Interviewer: What is the target?

Designer: A phosphopantetheine-binding protein from Mycobacteriales. The site is a mostly helical surface with adjoining loops, against which a 92-residue minibinder lays its beta strands.

Interviewer: The target sequence is: MADRGGVPPPVFTPTRYRPPHTPTEHIIADTFAEVLGLDRVGLDDNFFTLGGDSLLATRATTRLQLALNTEIPIRTLFDTPTVTDLANHLH

The starting binder is: LKLKLIKDKGGSIYVETLKNEDYVVRVALIREKLLVDGKIVEVYYVVLDFRPKDGSKWTFIDTTYPKNEEELIKEFEKALKIAEEFLKKRRQ

This is the structural model for those sequences.
Amino acid sequence: MADRGGVPPPVFTPTRYRPPHTPTEHIIADTFAEVLGLDRVGLDDNFFTLGGDSLLATRATTRLQLALNTEIPIRTLFDTPTVTDLANHLH
Amino acid sequence: LKLKLIKDKGGSIYVETLKNEDYVVRVALIREKLLVDGKIVEVYYVVLDFRPKDGSKWTFIDTTYPKNEEELIKEFEKALKIAEEFLKKRRQ
Repeated sequence: MADRGGVPPPVFTPTRYRPPHTPTEHIIADTFAEVLGLDRVGLDDNFFTLGGDSLLATRATTRLQLALNTEIPIRTLFDTPTVTDLANHLH
Repeated sequence: LKLKLIKDKGGSIYVETLKNEDYVVRVALIREKLLVDGKIVEVYYVVLDFRPKDGSKWTFIDTTYPKNEEELIKEFEKALKIAEEFLKKRRQ
């Protein structure tokens, strides 16, 4: 009787969850999740595909600058919008 | 030193929208209070973006980072004027 609520699958290119590994990846993923209001964000999830916009990006980069003690202009998030890409940029 | 714990301690978001026949421009005034390494830090933003009236995707225009409440209000007023001029030039 209870069922899935019925949107049939094909999300054309679903992103499989890949959990963060490094401390920097954890901080980025947690920040994205908190700002986006999601339970979790994986390494390959795109901030803007998940519903991010300019407001959320500003909040995310500011929190990350404070948490990682490094400058993160908002353009960096537009250019490297996944956890992996942003972590690699900051490395 | 590289990694600091951040906790959200509240804030506010105030949004003004301006529009013409084709576009909506959003000017957001944002205050956040964050706990950073045991200390309260207040941060301020003014964010400017736009979308087509019949669309849902916001396109970024600009963000400024005022240092205090007085600067926040001044930057918000400047952003409203920029939004007005943006709409005058962008008609379809």

How do they meet?

Designer: All structures and outcomes here are predictions, with no measured affinities behind them. The binder's strands cover target L55, T58, T62 and L66. Binder R26 pairs with target D53, binder E32 with target R59 and R63, and binder D8 with target R63. Each variant is compared with the baseline, the best design so far.

Interviewer: Weaker or stronger: the binder with K to N at position 4, F to L at 60 and T to V at 63?

Designer: Neither, by prediction, so the baseline stays. Binder N4 adds a hydrogen bond to the target's L66 backbone, while L60 loses target F78 and V63 cannot hydrogen-bond to target T58. These changes may cancel, or each may matter little.

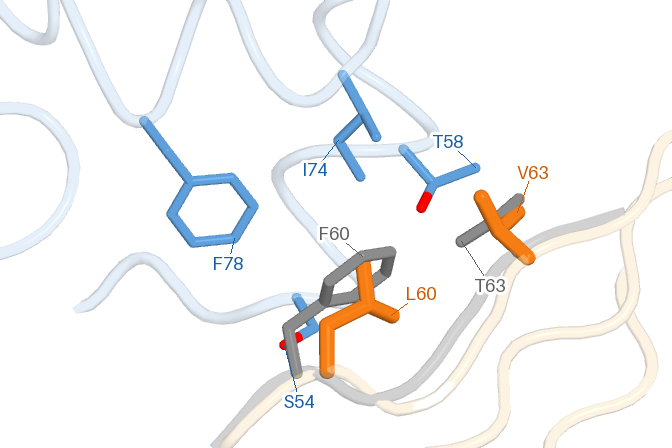
F to L at 60 and T to V at 63 near target T58, I74 and F78, with old side chains gray, new ones orange and target residues blue. Only one of the repeated predictions is pictured each time, with dashes for its possible hydrogen bonds; the description keeps to bonds found in a majority of the models.

Interviewer: Would you keep or drop L to F at position 1, I to F at 6 and R to Y at 26?

Designer: Drop it; predicted binding suffers badly, and no reliable pose emerges. Binder I6 lay against target L66 and A67, and tyrosine cannot replace the salt bridge to target D53. Either change could be responsible.

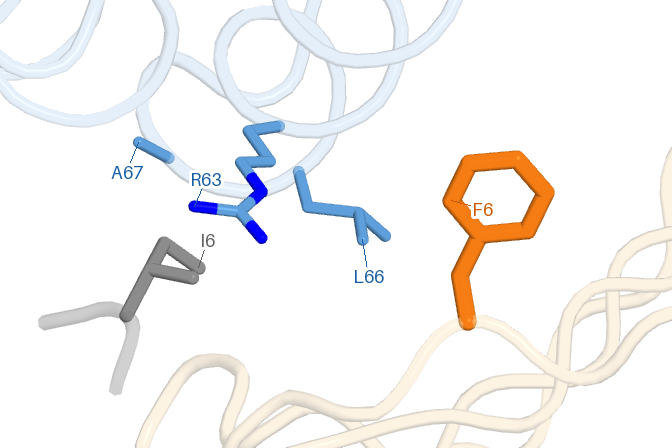
I to F at 6, overlaid on the baseline pose, near target R63, L66 and A67.

Interviewer: What is the expected affinity change for R to N at position 26 alone?

Designer: A large decrease. The arginine paired with target D53 and rested on L55; short, neutral asparagine holds neither. Binder F60 also loses target S54 and I74, suggesting that the arginine anchors this end of the interface.

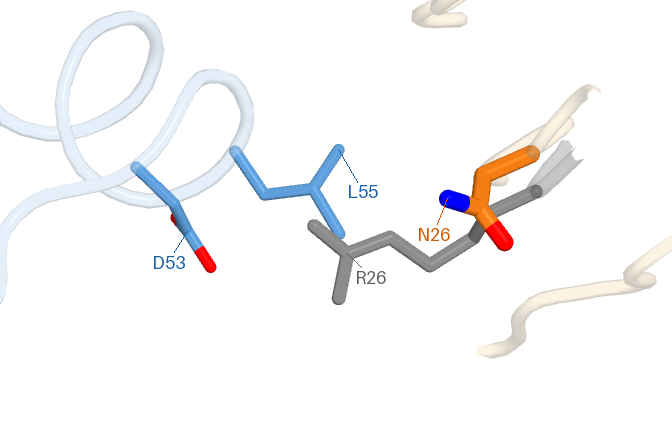
R to N at 26 near target D53 and L55.

Interviewer: Is the variant with I to D at position 6, E to Q at 32 and Y to R at 65 worse at binding than the baseline?

Designer: Yes, it is predicted to be far worse, with no dependable placement. Plausibly, aspartate suits target L66 and A67 poorly, and glutamine forfeits the salt bridges to target R59 and R63. The tyrosine that touched target T58 goes too.

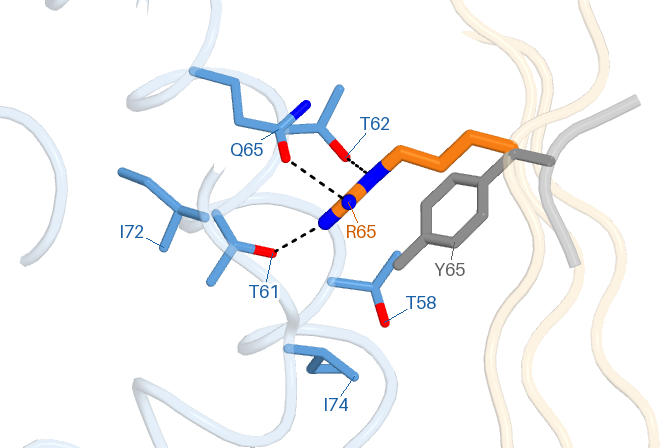
Y to R at 65 near target T58, T61 and T62.

Interviewer: With K to L at position 2, R to H at 26 and W to K at 58, would the binder lose grip?

Designer: Yes, its predicted grip loosens greatly, leaving its position uncertain. Binder K2 and W58 only grazed the target, so I suspect histidine, shorter than arginine and mostly neutral, fails to pair with target D53.

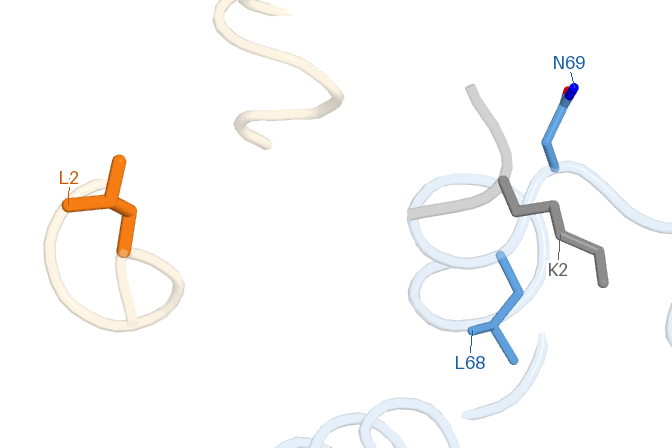
K to L at 2, overlaid on the baseline pose, near target L68 and N69.

Interviewer: Are K to R at position 4, Y to K at 14 and E to N at 42 predicted to strengthen or weaken binding?

Designer: Predicted to strengthen it, and this becomes the baseline. Binder R4 keeps the backbone hydrogen bond with target A67 and adds bonds to target N69 and the L66 backbone, as suits arginine's many donors. The other two positions make no steady contact, so R4 is the likeliest contributor, though it isn't isolated.

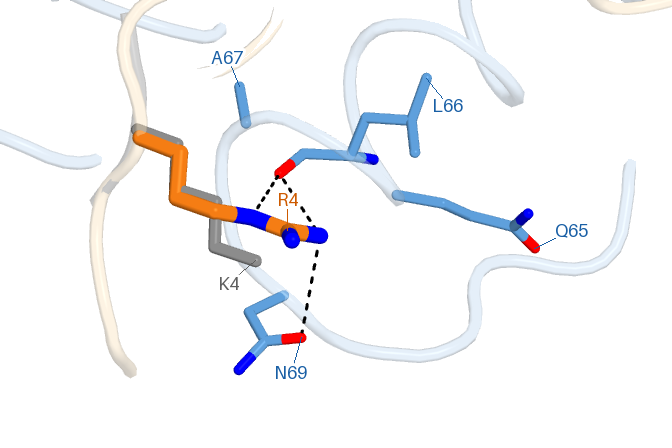
K to R at 4 near target L66, A67 and N69.

Interviewer: Weaker or stronger: K to E at position 2, V to L at 47 and F to R at 60?

Designer: Weaker, by prediction. Binder E2 gains a hydrogen bond to target N69, but L47 loses target S54. Binder R60 trades packing against target I74 and F78 for hydrogen bonds to S54 and T58, perhaps a poor exchange beside a hydrophobic patch.

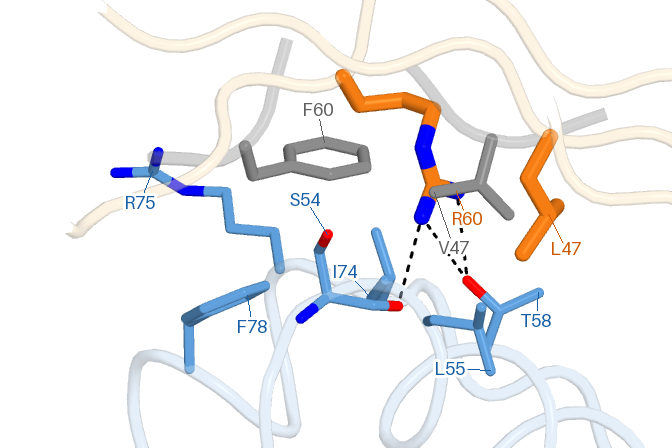
F to R at 60 and V to L at 47 near target S54, T58, I74 and F78.

Interviewer: Would you keep or drop R to F at position 4?

Designer: Either way; predicted binding hardly shifts, and R4 stays. Phenylalanine loses the side-chain hydrogen bonds but still touches target N69 and keeps the backbone bond with target A67. Arginine's extra bonds therefore look dispensable.

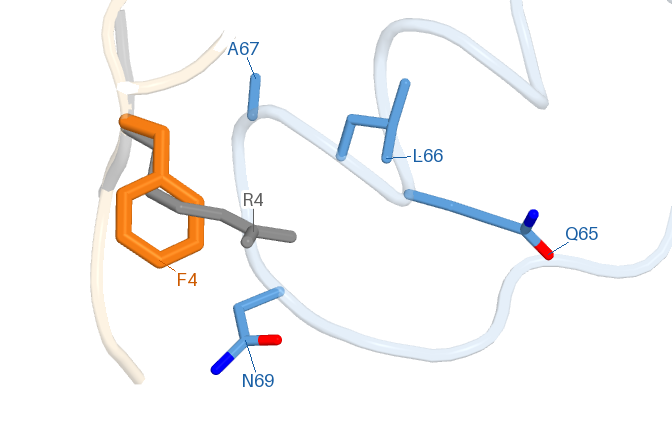
R to F at 4 near target L66, A67 and N69.

Interviewer: What affinity change is expected for I to V at position 6, A to E at 28 and D to S at 49?

Designer: A large decrease, with no trustworthy pose. Binder A28 sat against target L55, where a bigger, charged residue probably fits badly. Shortening binder I6 and D49 may also cost contacts with target L66 and S54, respectively.

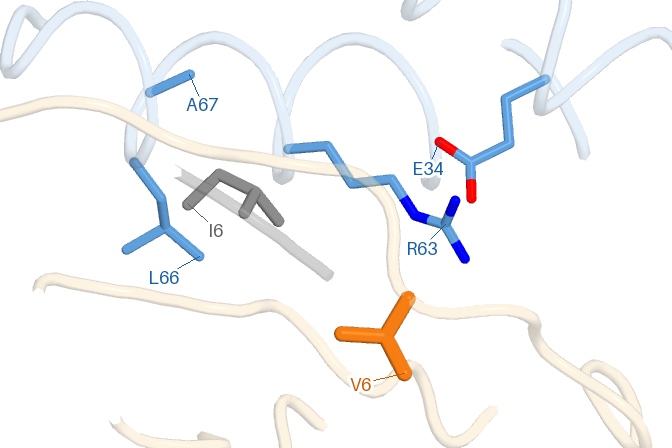
I to V at 6, overlaid on the baseline pose, near target L66 and A67.

Interviewer: Is the variant with R to K at position 4, D to E at 8 and T to D at 63 worse than the baseline?

Designer: Yes, far worse in predicted binding. Binder K4 loses arginine's extra hydrogen bonds, although E8 pairs with both target R59 and R63. Binder D63 loses the hydrogen bond to target T58 and puts a charge near hydrophobic target I74, which may be the greater cost.

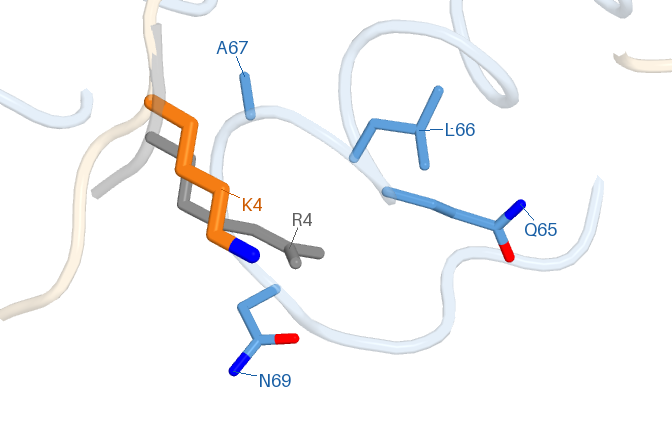
R to K at 4 near target L66, A67 and N69.

Interviewer: Would D to A at position 8, T to V at 63 and R to N at 90 loosen the grip?

Designer: No, the modelled grip stays about the same, and the baseline stands. The binder gives up D8's salt bridge to target R63 and the hydrogen bond to target T58, so neither seems essential. Binder position 90 has no steady contact.

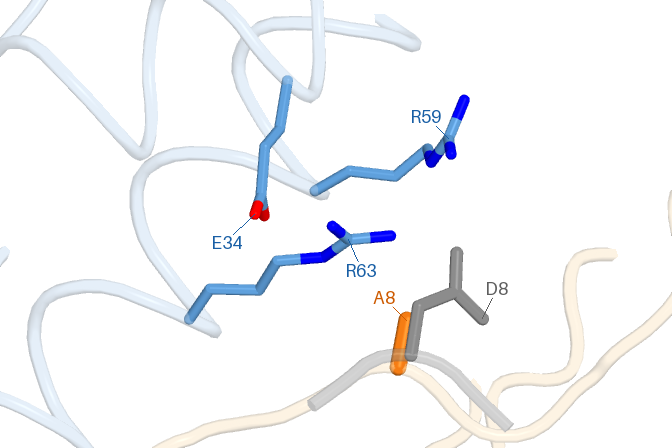
D to A at 8 near target E34, R59 and R63.

Interviewer: Is L to F at position 34 predicted to strengthen or weaken binding?

Designer: Predicted to strengthen it, so it joins the baseline. Leucine touched target R63; the ring reaches target L66 as well, and binder I6 and V36 gain packing nearby. This mutation stands alone and earns the credit, probably by filling space against the helix.

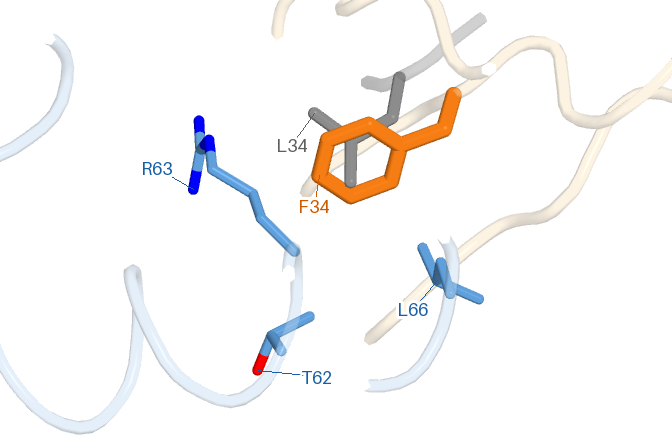
L to F at 34 near target T62, R63 and L66.

Interviewer: Weaker or stronger: R to Q at position 4, E to W at 32 and D to S at 49?

Designer: Much weaker, by prediction, with no convincing pose. Bulky, neutral tryptophan cannot reproduce binder E32's salt bridges to target R59 and R63. That is one suspect, but the other mutations also alter contacts, at target N69 and S54.

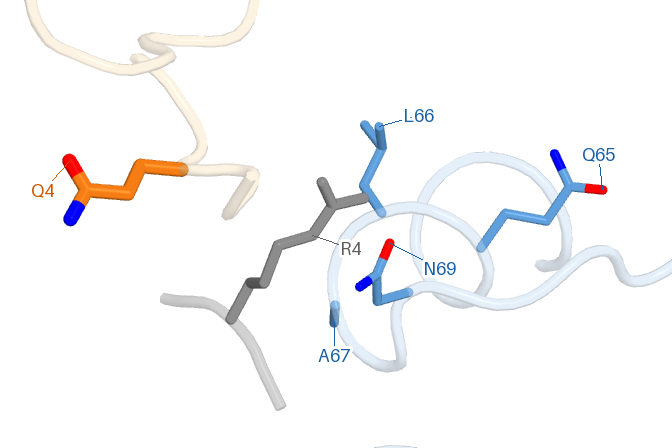
R to Q at 4, overlaid on the baseline pose, near target L66, A67 and N69.

Interviewer: Keep or drop K to L at position 2, I to L at 13 and F to Y at 60?

Designer: Drop it; computed binding suffers greatly. Binder positions 2 and 13 hardly touch the target, and Y60 keeps phenylalanine's partners. The binder's first loop loses target L68 and a hydrogen bond to L66, but the contacts don't clearly explain so large a fall.

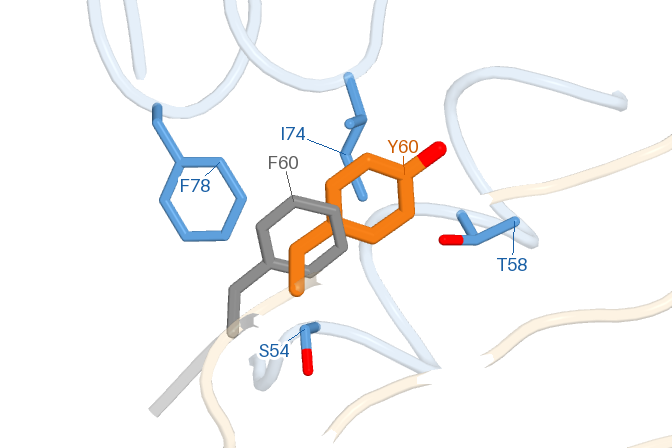
F to Y at 60 near target S54, I74 and F78.

Interviewer: What is the expected affinity change for K to R at position 2, F to R at 34 and F to Y at 60?

Designer: A decrease. Binder R34 pairs with target E34 but sits near target R63, where repulsion may outweigh the gain. Binder R2 makes no steady contact. Y60 again keeps its partners, though its added hydroxyl could share the blame.

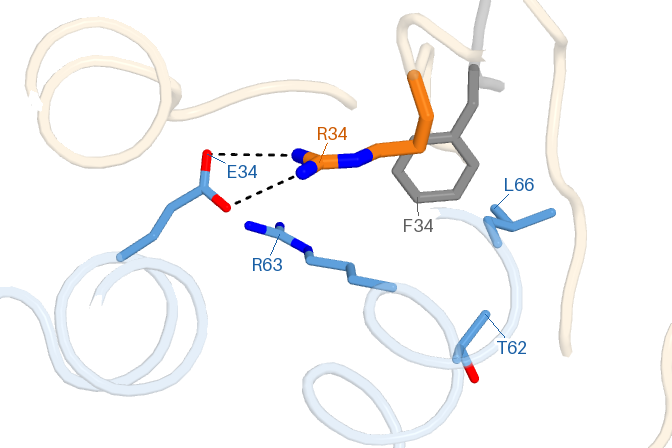
F to R at 34 near target E34, R63 and L66.

Interviewer: Is the variant with K to E at position 2, K to I at 9 and T to V at 63 worse than the baseline?

Designer: No, it is predicted to bind better, and all three carry forward. Binder E2 hydrogen-bonds to target N69, which lysine only brushed. Binder I9 has no steady contact, and V63 loses the bond to target T58. The new bond may help, but it also appeared in a losing variant.

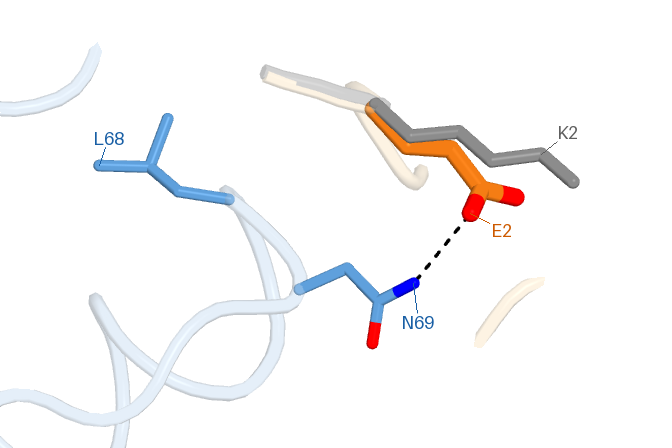
K to E at 2 near target L68 and N69.

Interviewer: Would I to K at position 73 loosen the grip?

Designer: No, the predicted grip is about the same, so I73 stays. This position lies on the binder's helix, and neither side chain steadily touches the target.

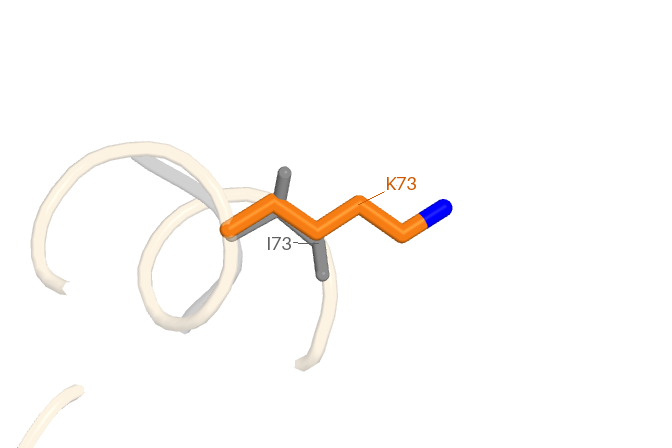
I to K at 73, with no target residue close enough to draw.

Interviewer: Are E to L at position 2, I to L at 13 and V to A at 36 predicted to strengthen or weaken binding?

Designer: Predicted to weaken it sharply. Binder L2 loses the hydrogen bond to target N69, A36 no longer reaches target L66, and L13 only grazes target L55. Binder E32 also loses target R59. Which change matters is unresolved.

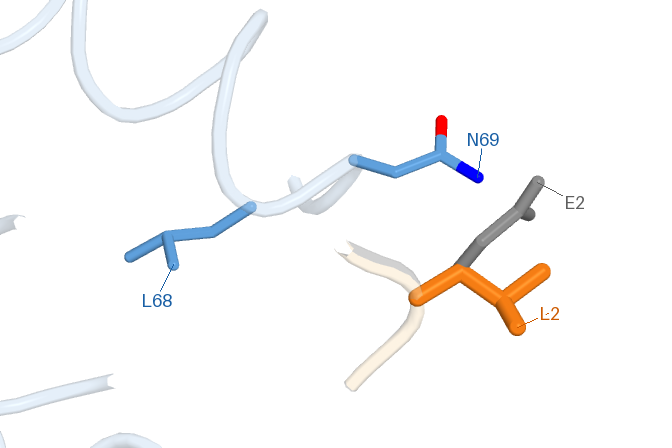
E to L at 2 near target L68 and N69.

Interviewer: Weaker or stronger: E to N at position 2, R to K at 4 and D to H at 8?

Designer: Neither, by prediction, so the baseline holds. The mutated residues lose their hydrogen bonds to target N69 and salt bridge to target R63; new contacts with target L68 and T62 may compensate. Binder V36 and E32 lose the same contacts as in the previous variant, so those losses alone hardly explain its fall.

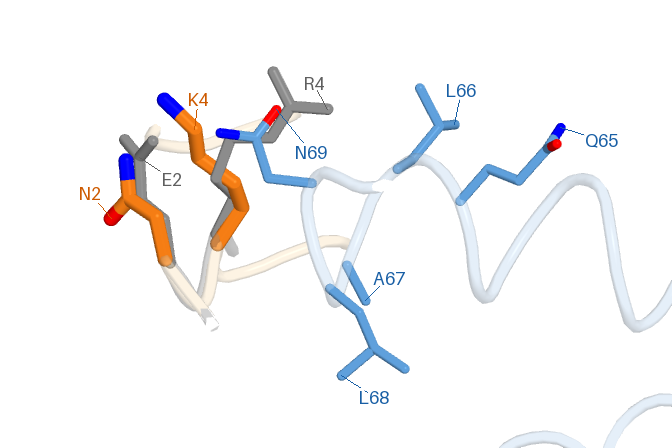
R to K at 4 and E to N at 2 near target A67, L68 and N69.

Interviewer: Which design is best overall?

Designer: The one with K to E at position 2, K to R at 4, K to I at 9, Y to K at 14, L to F at 34, E to N at 42 and T to V at 63. It is predicted to bind far better than the start, with a confidently modelled interface.

Its sequence is: LELRLIKDIGGSIKVETLKNEDYVVRVALIREKFLVDGKIVNVYYVVLDFRPKDGSKWTFIDVTYPKNEEELIKEFEKALKIAEEFLKKRRQ

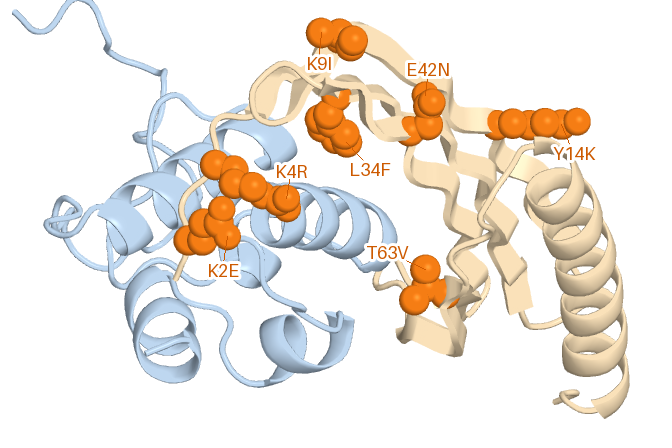
The final complex, with the target pale blue, the binder pale orange and side chains that differ from the start as orange spheres.

Interviewer: What does this target want from a binder?

Designer: The predictions favor a hydrophobic sheet edged with complementary charges. The clearest evidence supports binder R26 beside target D53, and F34 against target T62, R63 and L66. Combined mutations suggest keeping an acid at binder 32 for the target's arginines, a small residue at 28 against target L55, and phenylalanine at 60 against target I74 and F78. They also point to binder I6 and V36 over target L66, and binder D49 beside target S54.

Binder position 4 accepts several side chains while its backbone bonds to target A67, and a polar residue at 2 may help near target N69. The predictions argue against replacing binder R26 and, less certainly, against acids at binder 6, 28 or 63, arginine at 34 or 60, and tyrosine at 60.